# How side-chain changes shape a nanobody against SinR

The target is SinR, a helix-turn-helix transcriptional regulator from Eubacteriales. The site is a patch of helices and adjoining loops, and the binder is a 119-residue nanobody.

Target sequence: MTDISAAIGKRIRTFRNAQGISLEELSFKADLNAAHLGQIERGLRNPTIETLNRIATALDISFYELIGSVEEVPQKQPETNEIKRKIDAQLSSMTLDEQKDILRIIRIFRRRFDEENKKTD

Starting nanobody: EVQLVESGGGLVQPGGSLTLSCAASGSIFSLYPYAWYRQAPGKKRELVAGIRTDGDAQYMDSVKGRFTISRDNAKNSVYLQMNSLRAEDTAVYYCAAYRLVGRILLDYWGQGTLVTVSS

Modelled complex:
């Protein structure tokens, strides 16, 4: 009970803080009492699956993302989404041949990073 | 069609009071949470007050004790009573509603009503 509840509560707080929204705003969007959400975040209360789904929806993440590993919380940031949008816009103005060239370049970069990671194994 | 229409904005002196109203089209919106947000020029939009389906209300720290949110489910309306107004309360105030449909949170926004607090 407490170990899983504490891990989920910590993940909720981490996601909320990463998005820069208050406890009050998250609880409002999830249709929860703010004190109740606070207890969930501190691991003092076991949330139902329905409550977790409302919290995940309010955070704009999947249910699985919310209940996943607690070692590292993926950071959802507007900057990352904005960068992806800008990249997509550039690709949309390109011909298929240009897009193929970009994909080749991306693969070259990723291979270099993958090779660096293998060296540290 | 889902529409939220704000009213009640205007010019008011510091220390004064103002009541904002938000009329929602469609009876089902009386069953969902409503909120007032505000946005001052050059600042990001921020939650001012929210009211849940059970009538429980919550407020940002800077307005606690000065603002009161309420709802009238029979009139499909939400109100924000603003007392002891300060210059920093000057902003466009937006009414918002949230609706959970499956795993999607839909949000609905009004056009906004301007509140100016100045001498």
């Amino acid at each position: 009970m407490t170990d899983i509840s504490a891990a989920i509560g910590k993940r909720i707080r981490t996601f909320r803080n990463a998005q820069g929204i208050s406890l009050e705003e998250l609880s409002f969007k999830a249709d929860l009492n703010a004190a109740h959400l606070g207890q969930i975040e501190r691991g003092l209360r076991n949330p139902t699956i329905e409550t977790l789904n409302r919290i995940a929806t309010a955070l704009d993440i999947s249910f699985y993302e919310l209940i996943g590993s607690v070692e590292e919380v993926p950071q959802k940031q507007p900057e990352t989404n904005e960068i992806k949008r800008k990249i997509d816009a550039q690709l949309s103005s390109m011909t298929l041949d240009e897009q193929k060239d970009i994909l080749r370049i991306i693969r070259i970069f990723r291979r270099r990073f993958d090779e660096e990671n293998k060296k540290t194994d | 069609e889902v529409q939220l229409v704000e009213s009640g904005g205007g010019l008011v002196q510091p220390g004064g009071s103002l009541t904002l109203s938000c009329a929602a089209s469609g009876s089902i919106f009386s069953l969902y949470p409503y909120a007032w947000y505000r946005q001052a020029p050059g600042k990001k939009r921020e939650l001012v007050a929210g009211i849940r389906t059970d009538g429980d209300a919550q407020y940002m720290d800077s307005v606690k004790g000065r603002f009161t949110i309420s709802r009238d489910n029979a009139k499909n309306s939400v109100y924000l009573q603003m007392n002891s107004l300060r210059a920093e309360d000057t902003a466009v105030y937006y009414c918002a509603a949230y609706r959970l449909v499956g795993r999607i949170l839909l949000d609905y926004w009004g056009q906004g009503t301007l509140v100016t607090v100045s001498s």

Every structure and binding outcome here is a computed prediction, not a measurement. Numbering is sequential along each chain and follows no antibody scheme. Each design is built on and compared with the working design, the best so far, which is initially the starting nanobody.

## 1. A35V and G50F

Ala35 in the binder's CDR1 rests against target Phe28, and Gly50 in CDR2 just grazes the same residue. Together, A35V and G50F are predicted to be affinity-reducing.

The design has no reliable placement on the target. Larger side chains may crowd Phe28, though neither change is tested alone.

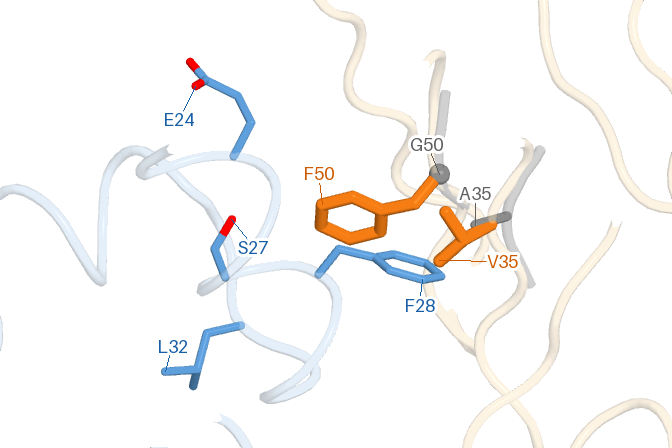
G50F and A35V on the earlier pose, with old side chains in gray, new ones in orange, and target Glu24, Ser27, Phe28 and Leu32 in blue. In every panel, a dashed line is a polar contact in that particular model; only those that persist from model to model count as bonds in the text.

## 2. Q58H

Gln58 in CDR2 hydrogen-bonds to target Ser27 and the Glu24 backbone, and lies against Phe28. Predicted binding under Q58H is impaired.

No convincing complex emerges. Plausibly, a rigid histidine ring cannot reproduce the reach and hydrogen-bond geometry of glutamine's amide.

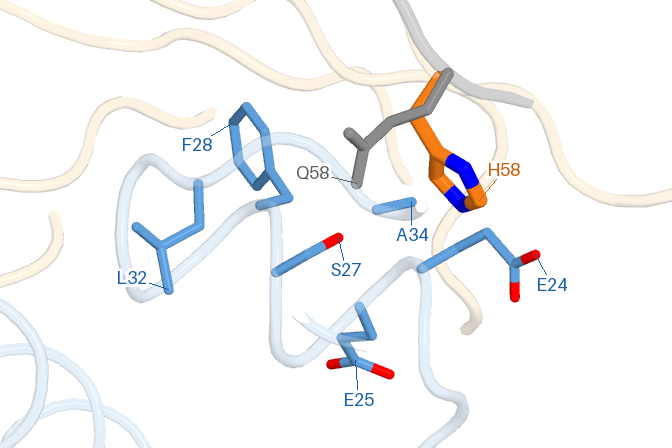
Q58H on the earlier pose, near target Glu24, Ser27 and Phe28.

## 3. R52P and R103V

Arg52 in CDR2 runs along target Asp31, Leu32 and Asn33, hydrogen-bonding to the Leu32 backbone. Arg103 in CDR3 only brushes target Asn53, Thr57 and Phe63. Making R52P and R103V weakens computed affinity.

The pose is too uncertain to read. Proline cannot donate that hydrogen bond and may distort CDR2, but R103V could contribute too.

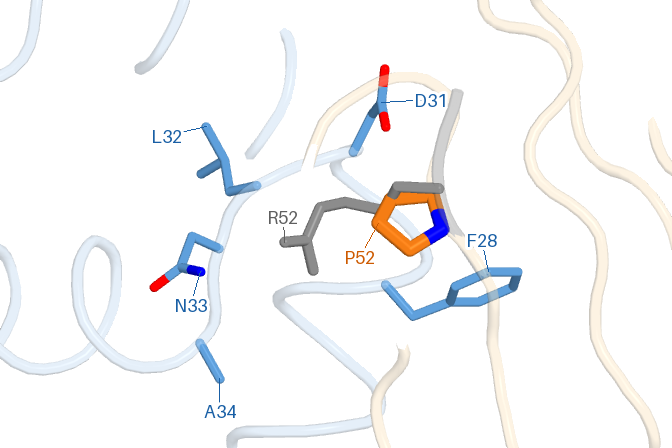
R52P on the earlier pose, beside target Asp31, Leu32 and Asn33.

## 4. T53R

Thr53 in CDR2 makes only glancing contact with target Asp31. The T53R change increases the binder's predicted affinity and enters the working design.

Arg53 itself finds no stable partner. Elsewhere, binder Arg52 shifts its packing from target Leu32 to Phe28, and binder Leu100 eases off target Thr57. The effect may be indirect, as these contacts don't clearly explain it.

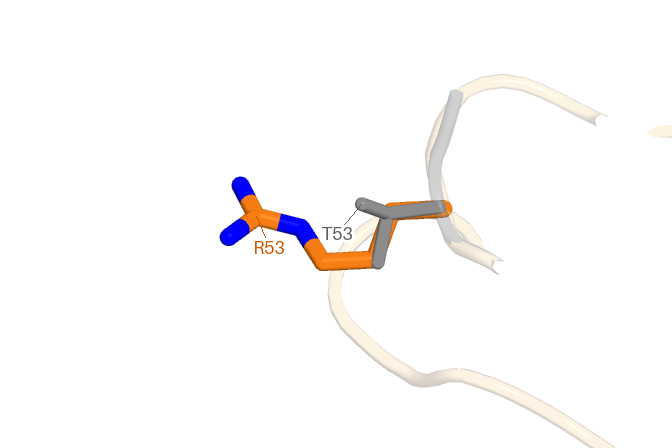
T53R, with the old binder laid onto the new pose and no target residue close enough to draw.

## 5. L100V and R103Y

In CDR3, Leu100 now only skims target Thr57, while Arg103 makes a backbone hydrogen bond to that residue. The prediction for L100V with R103Y is reduced affinity.

Val100 sits against target Arg54 and Thr57, and Tyr103 against target Asn53. The added packing may not repay the lost hydrogen bond or positive charge, but the two changes can't be separated.

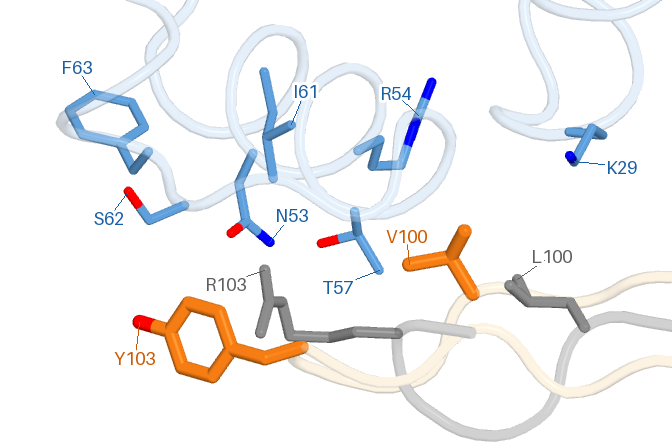
R103Y and L100V near target Asn53, Arg54 and Thr57.

## 6. G50I and V101F

Binder Gly50 lies at the edge of target Phe28, and Val101 in CDR3 has marginal contact with target Ala89 and Ser92. Under G50I and V101F, modelled binding is severely impaired.

There is no dependable pose. Both designs that enlarge binder position 50 fare badly, suggesting little room there, although each carries a second change.

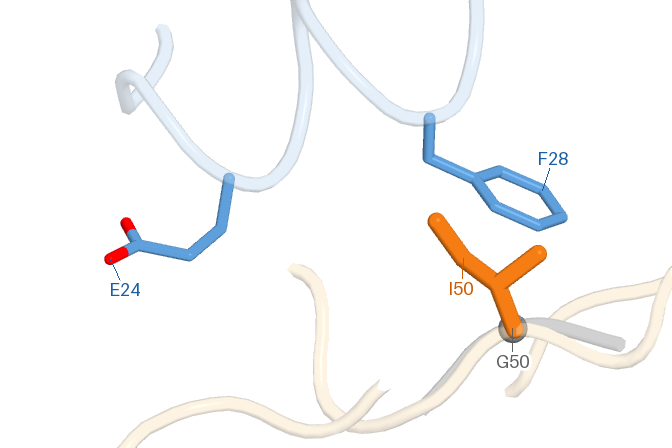
G50I on the earlier pose, beside target Glu24 and Phe28.

## 7. P33R and L100R

Pro33 in CDR1 leans on target Phe28, and binder Leu100 has its light touch on target Thr57. The combination of P33R and L100R improves predicted affinity, so both join T53R in the working design.

Arg33 packs against target Phe28 and Asp31, hydrogen-bonds to the backbone of Phe28 and Lys29, and forms a salt bridge with Asp31. Backbone carbonyls at a helix end, next to an acidic residue, are a natural home for a long cationic side chain.

Binder Arg100 forms a salt bridge with target Glu50 and lies against Thr57 and Arg54, despite the latter's like charge. Either new arginine could account for the gain.

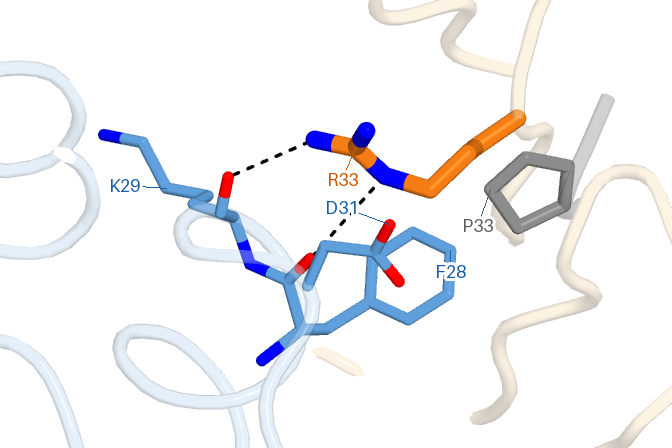
P33R with target Phe28, Lys29 and Asp31.

## 8. Q58N and V101Y

Binder Gln58 still bonds to target Ser27 and the Glu24 backbone, while binder Val101 has no lasting contact. Q58N with V101Y decreases the expected affinity.

Asn58 keeps contact with target Phe28 but makes neither hydrogen bond, and Tyr101 finds no steady partner. The salt bridge from binder Arg33 to target Asp31 also disappears. Asparagine is probably one methylene too short, though V101Y may play a part.

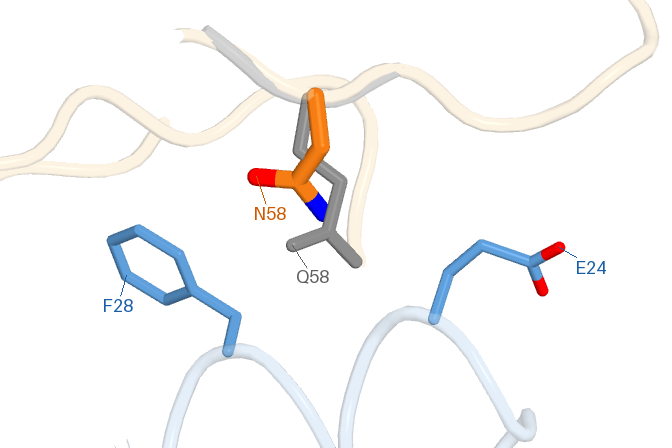
Q58N near target Glu24 and Phe28, with the old binder laid onto the new pose.

## 9. Y98R and R100Y

Tyr98 in CDR3 covers target Phe28 and Lys29, and binder Arg100 pairs with target Glu50 while touching Arg54 and Thr57. Y98R with R100Y is computed to be strongly affinity-reducing.

No trustworthy pose results. Likely costs include lost aromatic packing, a positive charge brought near target Lys29, and removal of the Glu50 salt bridge.

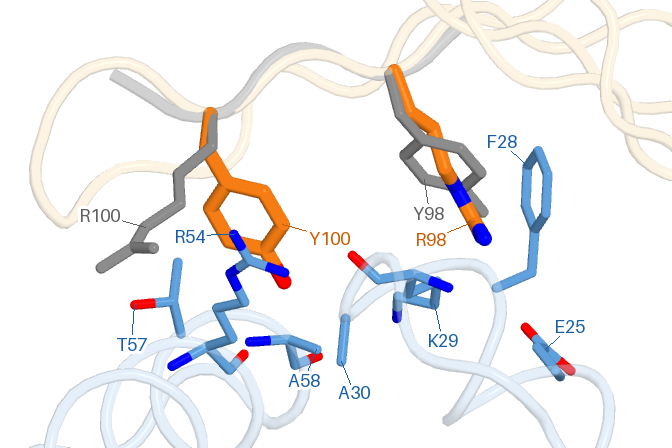
R100Y and Y98R on the earlier pose, near target Phe28, Lys29, Arg54 and Thr57.

## 10. L105D

Leu105 in CDR3 lies against target Lys29. Predicted binding under L105D is greatly impaired.

Asp105 contacts target Thr57 instead of pairing with the lysine. Binder Tyr37 loses its hydrogen bond to target Glu25, and binder Arg100 its salt bridge, although framework Lys44 gains a bond to the target's Gln19 backbone. Lysine has a long hydrocarbon stem, and covering it with leucine seems more useful here than offering an opposite charge.

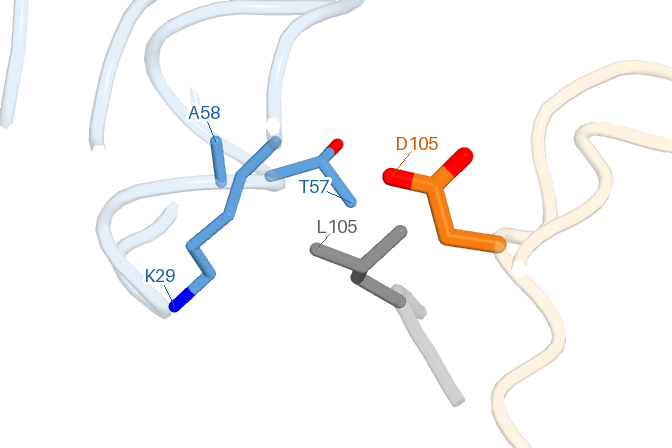
L105D with target Lys29, Thr57 and Ala58.

## 11. R52F and R103N

Binder Arg52 now touches target Phe28, forms a salt bridge with Asp31 and bonds to the Leu32 backbone. Binder Arg103 grazes target Thr57. Making R52F and R103N improves modelled affinity, and both carry forward.

Phe52 spreads over target Phe28, Asp31 and Leu32, and Asn103 hydrogen-bonds to target Asn53. Binder Gln58 trades its Phe28 packing for a bond to the target's Ala34 backbone. Hydrophobic burial and the new hydrogen bonds may outweigh arginine's lost interactions, with the credit belonging to the pair.

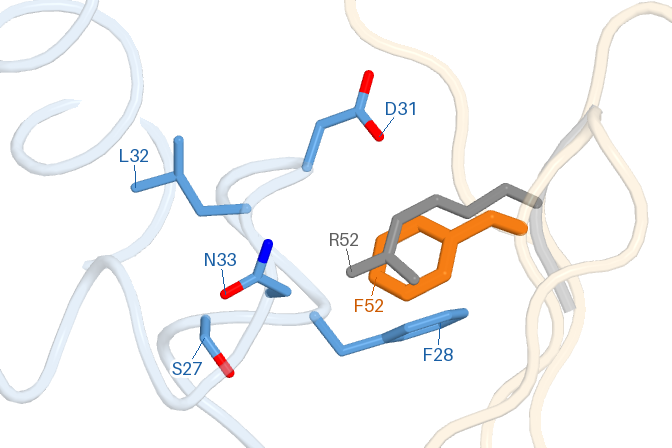
R52F near target Phe28, Asp31 and Leu32.

## 12. F52S and L105D

Binder Phe52 covers target Phe28, Asp31 and Leu32, and binder Leu105 rests on target Lys29. F52S with L105D sharply decreases predicted affinity.

Ser52 hardly reaches Phe28, Asp105 again moves to target Thr57, and binder Gln58 loses its bonds to the target backbone. L105D is already damaging alone, so the cost of removing the ring remains uncertain.

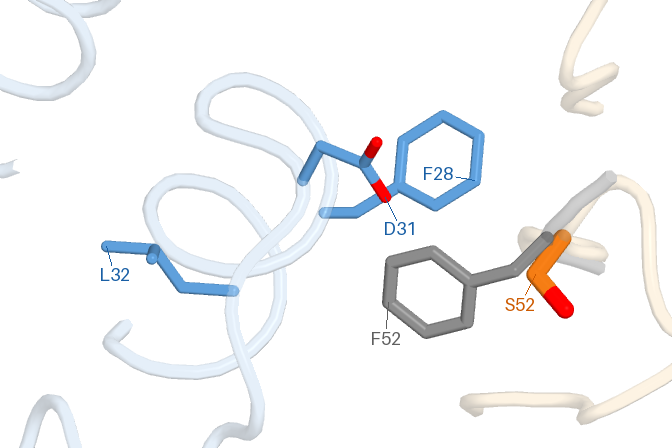
F52S with target Phe28, Asp31 and Leu32.

## 13. R33T and L105M

Binder Arg33 holds target Asp31 and the backbone of Phe28 and Lys29, while binder Leu105 touches that same lysine. The prediction for R33T with L105M is a large loss of affinity.

The binder cannot be placed with confidence. Threonine presumably lacks the reach and charge to replace arginine, and methionine's share is unknown.

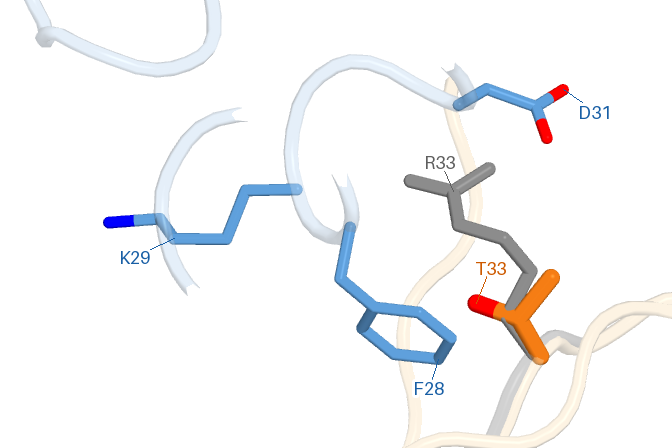
R33T on the earlier pose, beside target Phe28, Lys29 and Asp31.

## 14. Y98K

Binder Tyr98 lies across target Phe28 and Lys29. Computed binding under Y98K is heavily impaired.

Lys98 retains only the Phe28 contact. Binder Tyr37 also loses its bond to target Glu25, and binder Phe52 its packing with target Leu32. This single change suggests that tyrosine's broad, uncharged ring helps seat the interface, whereas lysine may be repelled by target Lys29.

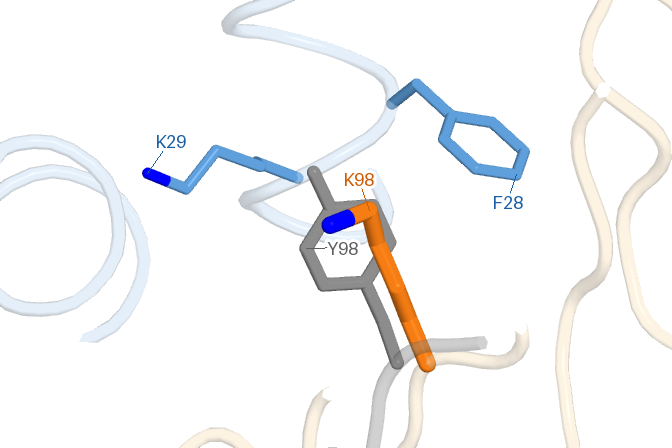
Y98K with target Phe28 and Lys29.

## 15. R33Y and L105F

Binder Arg33 supplies hydrogen bonds to the target backbone and a salt bridge to Asp31, and binder Leu105 contacts target Lys29. Combining R33Y and L105F greatly weakens expected affinity.

Tyr33 still packs against Phe28 and Asp31 and bonds to the Lys29 backbone, but the salt bridge and the Phe28 backbone bond are gone. Phe105 keeps the Lys29 contact. Lost charge pairing is a plausible cause, though extra bulk at 105 could also matter.

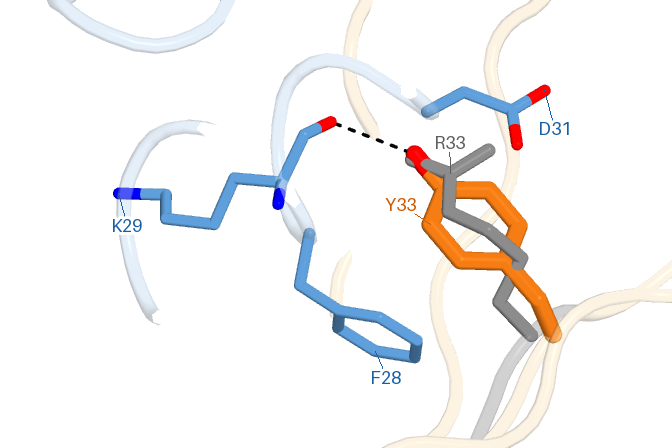
R33Y with target Phe28, Lys29 and Asp31.

## 16. R33K

Binder Arg33 again starts out engaging target Phe28, Lys29 and Asp31. The R33K change leaves predicted affinity about the same, and the working design keeps arginine.

Lys33 preserves the backbone hydrogen bonds and the salt bridge, although binder Phe52 slips off target Leu32. This suggests that length and positive charge matter more here than arginine's particular head group.

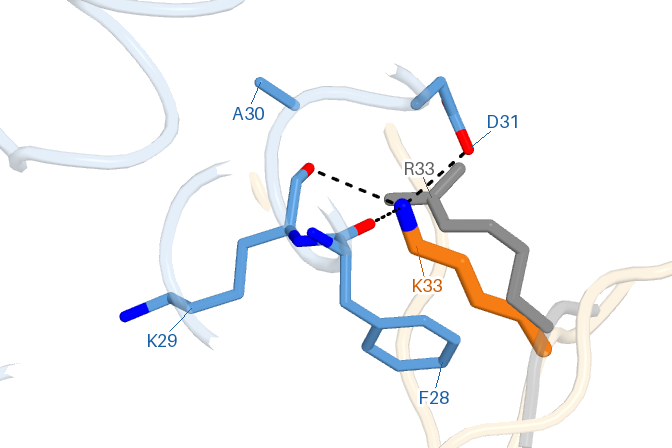
R33K with target Phe28, Lys29, Ala30 and Asp31.

## The resulting nanobody

The best overall is design 11, carrying P33R, R52F, T53R, L100R and R103N. It is predicted to bind far better than the start, with a confidently modelled interface.

Final sequence: EVQLVESGGGLVQPGGSLTLSCAASGSIFSLYRYAWYRQAPGKKRELVAGIFRDGDAQYMDSVKGRFTISRDNAKNSVYLQMNSLRAEDTAVYYCAAYRRVGNILLDYWGQGTLVTVSS

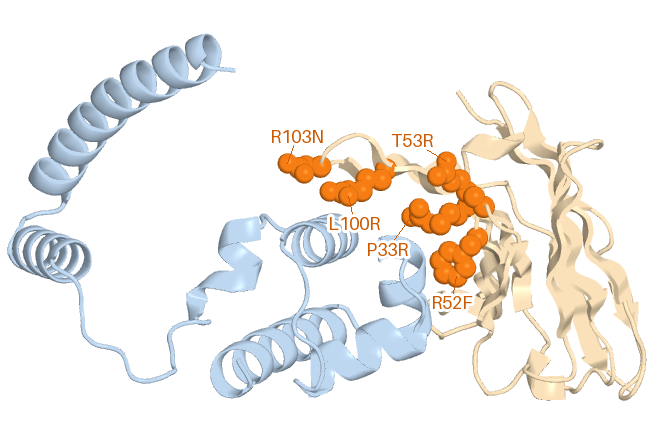
The whole final complex, with the target in pale blue, the binder in pale orange, and side chains that differ from the start as orange spheres.

## What this target wants from a binder

The predictions favor a binder that surrounds target Phe28 and Lys29 with packing and offers a positive charge to Asp31. On the nanobody, that means arginine or lysine at 33, tyrosine's ring at 98 and a nonpolar leucine at 105. Binder Gln58 has the reach to hydrogen-bond with target Ser27 and nearby backbone, while framework Tyr37 and Leu47 hold target Glu25.

Binder Phe52 and Asn103 are favored as a pair, and Arg53 helps for reasons the contacts leave open. Binder Arg100 is less certain, since it arrives with Arg33 and its salt bridge to target Glu50 is absent from the final model.

The clearest things to avoid in the binder are lysine at 98, aspartate at 105 and histidine at 58. With less certainty, because the changes come in pairs, the predictions also disfavor added bulk at 35 and 50, proline or serine at 52, a shorter amide at 58, and giving up the positive charge at 33.